# Substitutions in a minibinder against a muconolactone isomerase domain protein

The target was a muconolactone isomerase domain-containing protein from the Bacteroidota/Chlorobiota group, possibly just one domain of it.

Target sequence: MASPQLYMAELDLPVPFTQEFISLIPAQRLAIGKLMTAGAVLSISVAADRSKAWTIISAKSEEQAREIISKFPISNMIRYTLRPLFVHETVDMGLPKMSMN

The 76-residue starting minibinder: SVREEIEELLRRARRLIEEIEEASGGDEDDFDIKLMWSILEDLEYKAEYSDDIEEVLNIVKALLKYVEEVAEERRR

Predicted starting complex, target first:
Amino acid sequence: MASPQLYMAELDLPVPFTQEFISLIPAQRLAIGKLMTAGAVLSISVAADRSKAWTIISAKSEEQAREIISKFPISNMIRYTLRPLFVHETVDMGLPKMSMN
Amino acid sequence: SVREEIEELLRRARRLIEEIEEASGGDEDDFDIKLMWSILEDLEYKAEYSDDIEEVLNIVKALLKYVEEVAEERRR
């Protein structure tokens, strides 16, 4: 079976944050947390000026990655690009304390 | 006044964020805590200098609701 691919999603956030966008942050945070637990989202980063976010998505295809993003509570307020990743390496390679639960 | 209401709501939001942060052991890398601080600081600046204080008030109310939801979630 083919291994999933990693995609870097670059999200353009509203500048500045609107009341509507802020009102969705709790739901967005919950959705991202579930995706992280499921292994579909590996990371999220937000720029210091809050204009952009980056998330690494594990998906079988670009179509599936787009489907994942389409389910974000904030999806109608953002624009994004996807870029497949050849390799992703992080400092977590030594994981003797990783919890299986 | 609208400006006085903004200032009161910002003070309340700040107190709640501080309570959340203390309850979390002062975790400076907590995503929600960092995001709440970042939004609060932007709004404190806008409260003084923005031409559209009604918009600022509405955004402050949204921040306070976000902070309140995080506080409630972490008490569980």

The site on the target comprised a helical stretch (Q19, I22, S23, I25, P26, R29), two strand residues (I44, V46) and several loop residues (P16, F17, T18, R50). The binder met it with its second and third helices. Every structure and outcome here reflects a model's prediction of the interface, not a laboratory measurement.

Each candidate carried substitutions in the binder and was compared with the parent, the best design up to that point.

## 1. I39M + I59T

In the starting binder, I39 on the second helix packed against target F17, I22 and R50, while I59 on the third lay against target Q19. Replacing both gave a large predicted loss. M39 traded target R50 for I25, and T59 only grazed target Q19 and I22. The smaller, more polar threonine may have weakened the packing, though flexible methionine could share the blame.

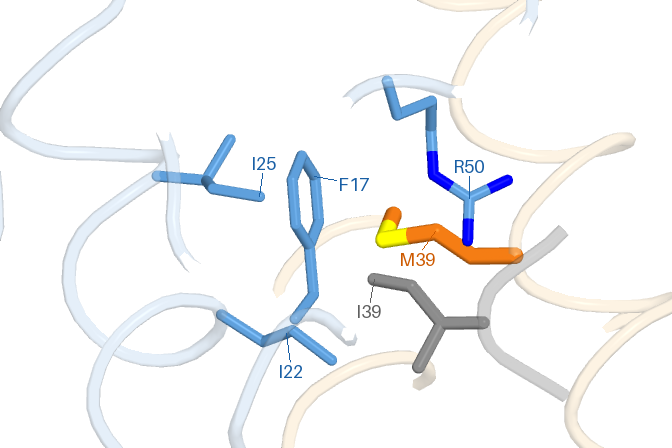
Binder I39M beside target F17, I22, I25 and R50, with the old side chain gray, the new one orange and the target's residues blue. Only one of the repeated predictions is pictured each time, with dashes for its possible hydrogen bonds; only those that persist from model to model count as bonds in the text.

## 2. E21S + I59L

Binder E21, on the first helix, had no lasting contact with the target, and I59 touched target Q19. The modelled interface improved, and this candidate became the parent. S21 also stayed off the target, while L59 reached target T18 as well as Q19. Leucine stays nonpolar but branches farther from the backbone, which plausibly extended the packing. An indirect contribution from S21 could not be excluded.

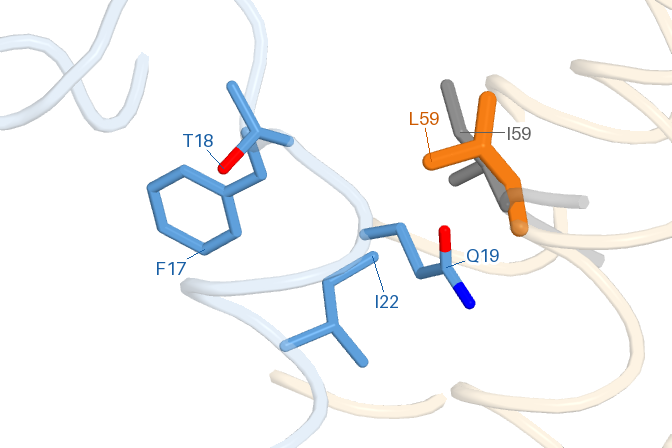
Binder I59L with target F17, T18, Q19 and I22.

## 3. F31K + E69L

Binder F31, on the second helix, rested on target R29, I44 and V46, and E69, on the third, on target P26. This pair was expected to hurt badly. K31 lost the packing and put a positive charge near target R29, a likely source of repulsion. L69 still met target P26, but binder Y66 moved from P26 to R29, with which binder E73 now formed a salt bridge.

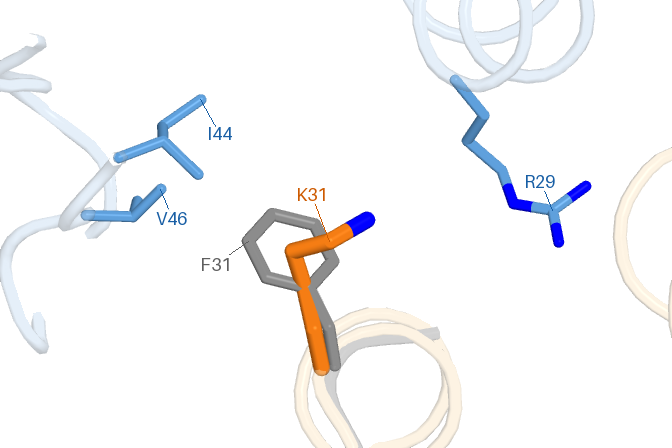
Binder F31K with target R29, I44 and V46.

## 4. F31M + D42N

The ring of binder F31 spanned target R29, I44 and V46, and D42, farther along the same helix, made a salt bridge with target R50. The candidate was expected to be a much weaker binder. M31 no longer reached target V46, N42 held no stable contact, and binder L35 left target I25. Asparagine resembles aspartate but lacks its charge, so the lost ion pair probably compounded the thinner packing.

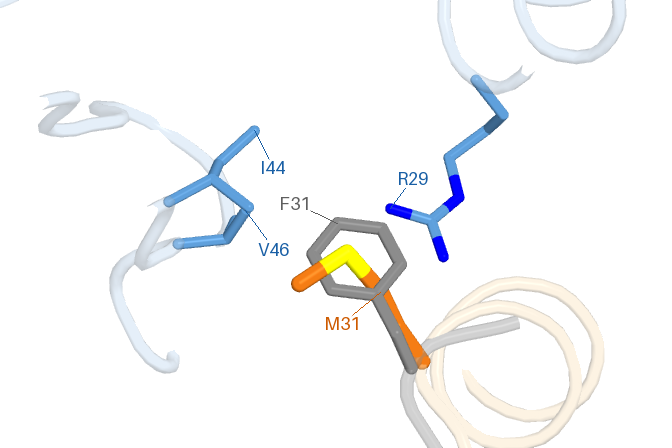
Binder F31M with target R29, I44 and V46.

## 5. S38E + N58I

Binder S38, on the second helix, hydrogen-bonded to target R50, with one bond involving backbone, and N58, on the third, leaned on target Q19. The substitutions were predicted to impair binding severely. No reliable pose emerged, so contacts could not explain the result. Glutamate might seem a natural partner for arginine, but it needs more room than serine, and isoleucine removed a polar group beside a glutamine.

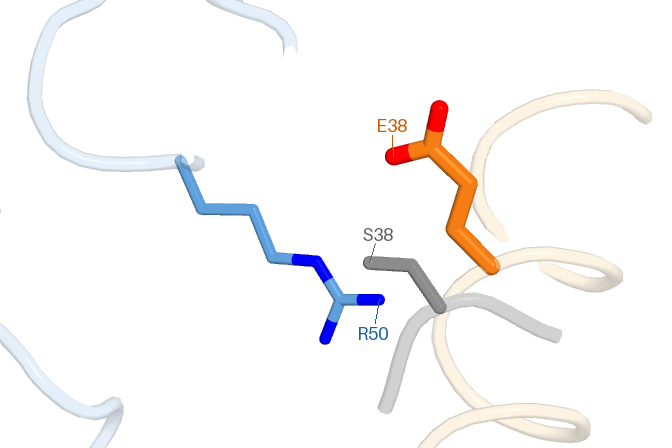
Binder S38E with target R50.

## 6. L35F + A62M

Binder L35, on the second helix, touched target I25, and A62, on the third, touched target I22. Enlarging both made the modelled interface deteriorate sharply. F35 contacted target F17, I25 and R50, and M62 contacted target Q19, I22 and S23, but binder L59 lost target T18. Despite their wider reach, the bulkier side chains may have disturbed the fit of the helices.

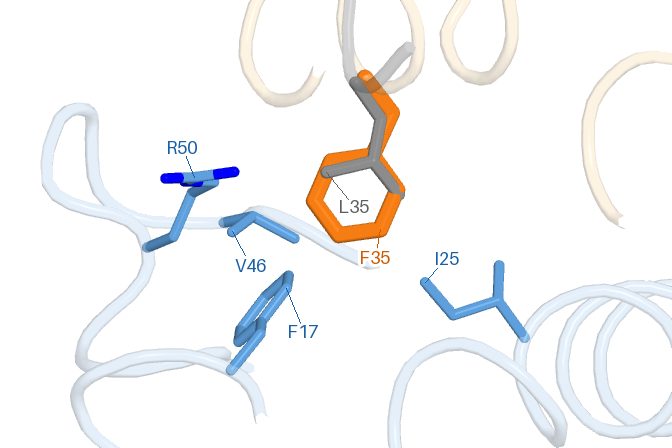
Binder L35F with target F17, I25, V46 and R50.

## 7. D42P + N58E

Binder D42 paired with target R50, and N58 packed against target Q19. The result was a large predicted loss. E58 kept its contact, but P42 had none that persisted, and binder S38 lost its hydrogen bond to target R50. Binder F31 also left target R29. New contacts from binder D32 and E73 to target R29, and from binder I39 to target I22, did not compensate. Releasing R50 probably mattered, and proline can also distort a helix.

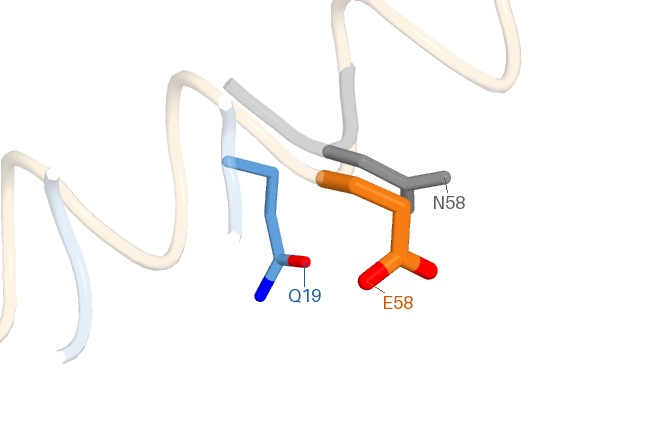
Binder N58E with target Q19.

## 8. I39Q + Y66M

In the parent, I39 sat against target F17, and Y66, on the third helix, covered target I25 and P26. This combination was expected to hurt greatly. The binder could not be placed with confidence, leaving no contacts to interpret. Chemically, glutamine brought a polar amide to a greasy patch, and methionine removed a ring suited to lying against proline. Either could have been costly.

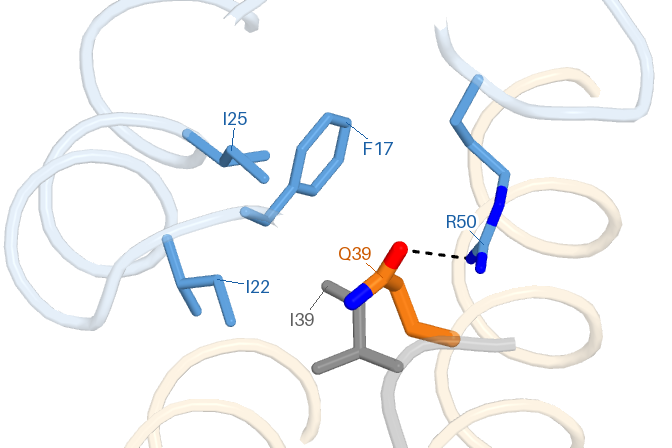
Binder I39Q with target F17, I22, I25 and R50.

## 9. D32F + N58S

Binder D32, on the second helix, formed a salt bridge with target R29, while N58 met target Q19. Binding was predicted to be far weaker. F32 packed on target I25 and R29, but binder F31 lost R29, and S58 scarcely reached target Q19. Binder E73 paired with target R29, while binder R74 brought a like charge close. Added nonpolar surface apparently could not offset the disturbance around this arginine and the shorter residue at 58.

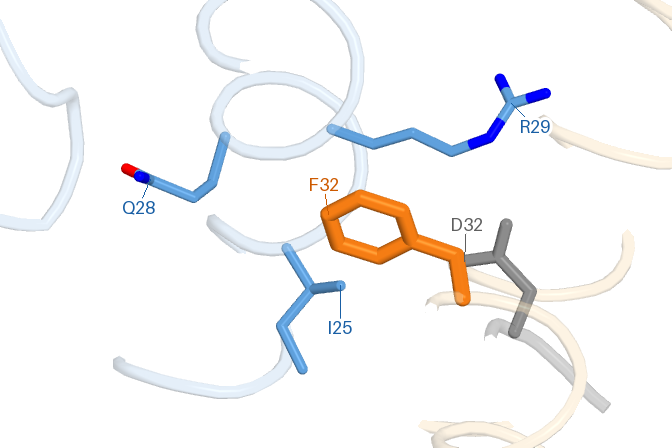
Binder D32F with target I25, Q28 and R29.

## 10. F31L + L35R

These neighbors on the second helix lay against the target, F31 on R29, I44 and V46, and L35 on I25. The modelled interface deteriorated greatly. The pose shifted, with L31 retaining only target V46 and R35 touching target I25 while crowding the positive charge of target R29. Binder Y66 swapped target P26 for R29, which also paired with binder E73. Reduced coverage and repulsion were both plausible causes.

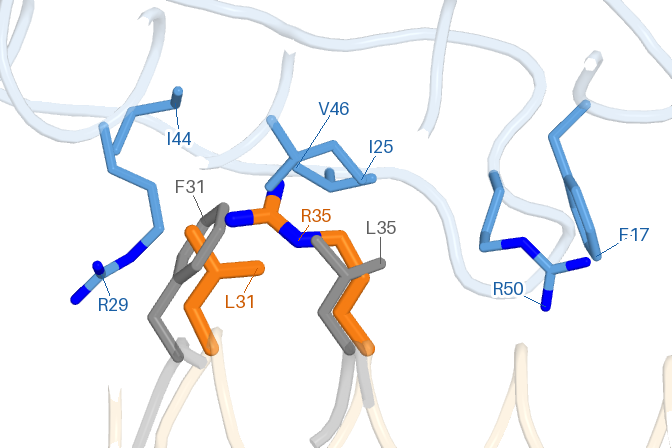
Binder F31L + L35R with target F17, I25, R29, I44, V46 and R50.

## 11. L35K + E69Q

Binder L35 packed on target I25, and E69 on target P26. A much weaker binder was predicted. Q69 kept its packing and added hydrogen bonds to the target's P26 backbone and R29, which also gained binder Y66 and E73 as partners. However, K35 only brushed target F17 and I25, and binder F31 lost target R29. A charge in this nonpolar patch probably cost more than the new bonds returned.

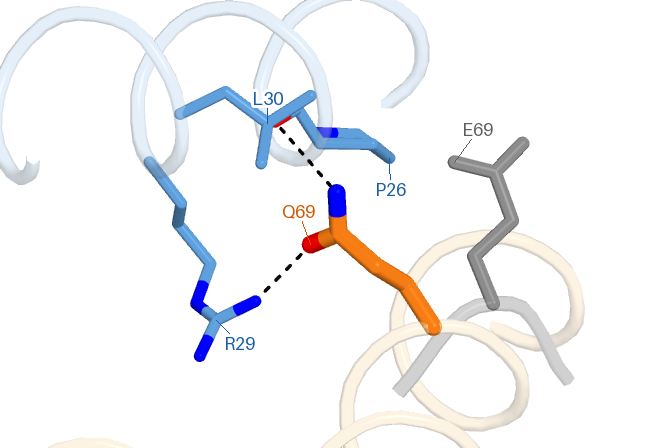
Binder E69Q with target P26, R29 and L30.

## 12. I39V + E69Q

Binder I39 touched target F17, and E69 touched target P26. These conservative substitutions were expected to hurt. V39 and Q69 kept the same partners, so the contacts offered no clear explanation. Valine, one carbon smaller, may have filled the space less well. The loss was milder than in candidate 11, which shared E69Q, suggesting that L35K was more damaging than I39V.

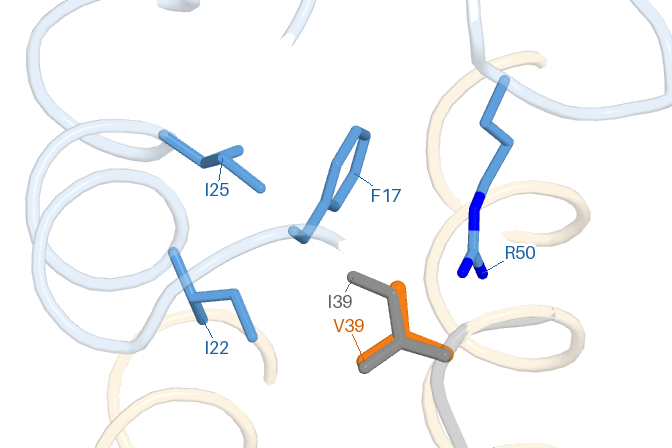
Binder I39V with target F17, I22, I25 and R50.

## 13. K65G + E69A

On the binder's third helix, K65 made no persistent target contact, and E69 rested on target P26. Trimming both produced a predicted gain, and this candidate became the parent. G65 stayed out of contact and A69 still packed on target P26, so the contacts did not reveal why. A methyl group may have been all that this proline needed, but the effect of E69A could not be separated from that of K65G.

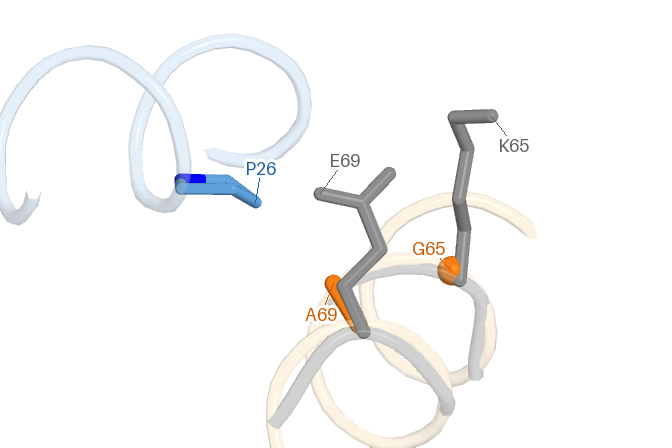
Binder K65G + E69A with target P26.

## 14. I39V + D42P

In the new parent, I39 still met target F17 and D42 still paired with target R50. The substitutions were predicted to impair binding. V39 touched target F17 and I22, binder L35 gained target F17, and binder S38 packed on target R50, but P42 made no lasting contact. As in candidates 4 and 7, the salt bridge was gone, and extra packing apparently did not replace it.

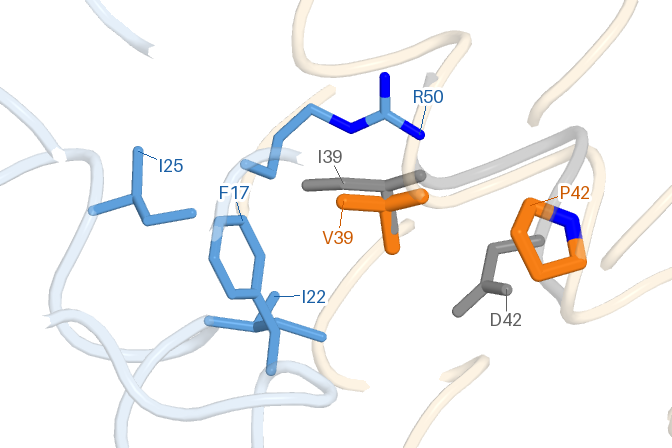
Binder I39V + D42P with target F17, I22, I25 and R50.

## 15. F31Y + L35I

Binder F31 covered target R29, I44 and V46, next to L35 on target I25. The outcome was a predicted loss. Y31 kept target I44 and V46 but not R29, and I35 left target I25 to graze V46. Elsewhere, binder I39 gained target R50, and binder Y66 and E73 engaged target R29. Isoleucine's branch near the backbone may have spoiled the reach to I25, although tyrosine's hydroxyl could also have contributed.

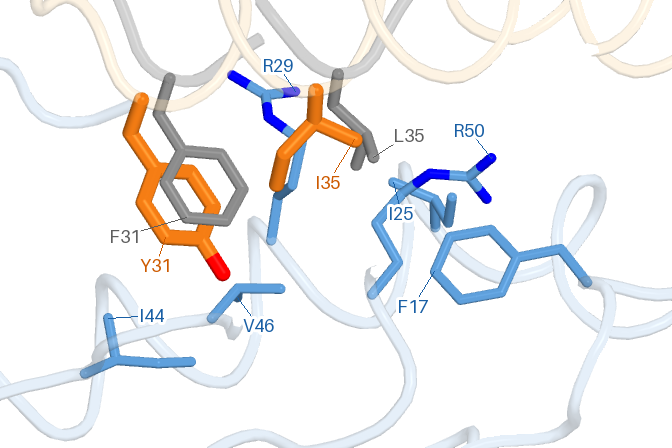
Binder F31Y + L35I with target F17, I25, R29, I44, V46 and R50.

## 16. F31V + A62D

Binder F31 packed against target R29, I44 and V46, and A62 nestled against target Q19 and I22. The candidate was expected to be a far weaker binder. It yielded no trustworthy pose, so any explanation rested on chemistry alone. Valine was probably too short to replace the ring, and aspartate would have put a charge against nonpolar target I22.

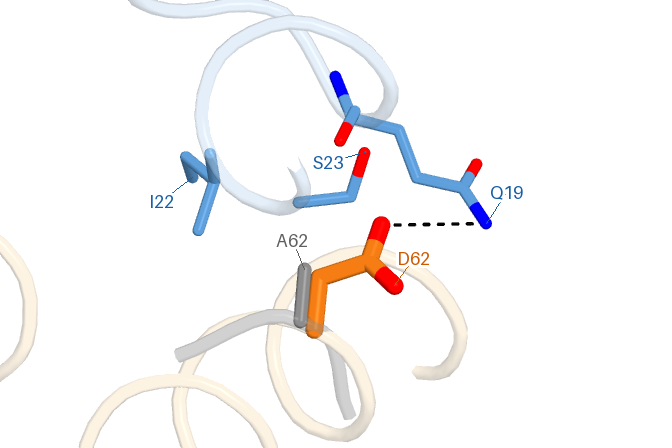
Binder A62D with target Q19, I22 and S23.

## 17. F31Y + Y66W

Both positions were already aromatic, with binder F31 on target R29, I44 and V46, and Y66 on target I25 and P26. The modelled interface deteriorated steeply. Y31 and W66 kept all those partners, but binder L35 lost target I25 and binder A69 lost target P26, while binder L35 and I39 gained target R50. The larger rings, perhaps especially tryptophan, may have displaced their neighbors.

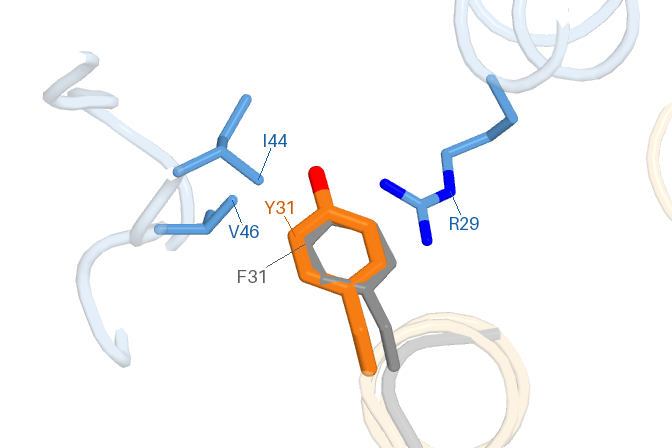
Binder F31Y with target R29, I44 and V46.

## The best design and what the target wants

Candidate 13 was the best overall, carrying E21S + I59L + K65G + E69A. Its interface was modelled with confidence, and it was expected to be a much stronger binder than the starting design.

Final sequence: SVREEIEELLRRARRLIEEISEASGGDEDDFDIKLMWSILEDLEYKAEYSDDIEEVLNLVKALLGYVEAVAEERRR

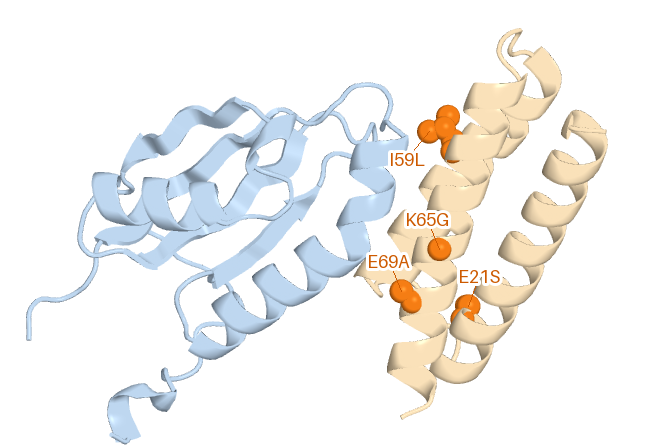
The final complex, with the target pale blue, the binder pale orange and the side chains that differ from the start as orange spheres.

Because substitutions came in pairs, preferences at single positions remained inferences. On the binder's second helix, the predictions favored phenylalanine at 31 over target R29, I44 and V46, leucine at 35 against target I25, and isoleucine at 39 against target F17. They also favored aspartates at 32 and 42 to pair with target R29 and R50, and keeping the small serine at 38.

On the third helix, they favored asparagine at 58 beside target Q19, leucine at 59 across target T18 and Q19, and tyrosine at 66 over target I25 and P26. Alanine suited 62, against target Q19 and I22, and 69, against target P26. S21 and G65 accompanied the predicted gains without steadily touching the target.

The predictions argued against positive charges at binder positions 31 and 35 near target R29, polar groups in the nonpolar patch, loss of either aspartate, and extra bulk at 35, 62 or 66. Above all, they favored a close fit of moderately sized nonpolar side chains flanked by two salt bridges, which added contacts elsewhere did not replace.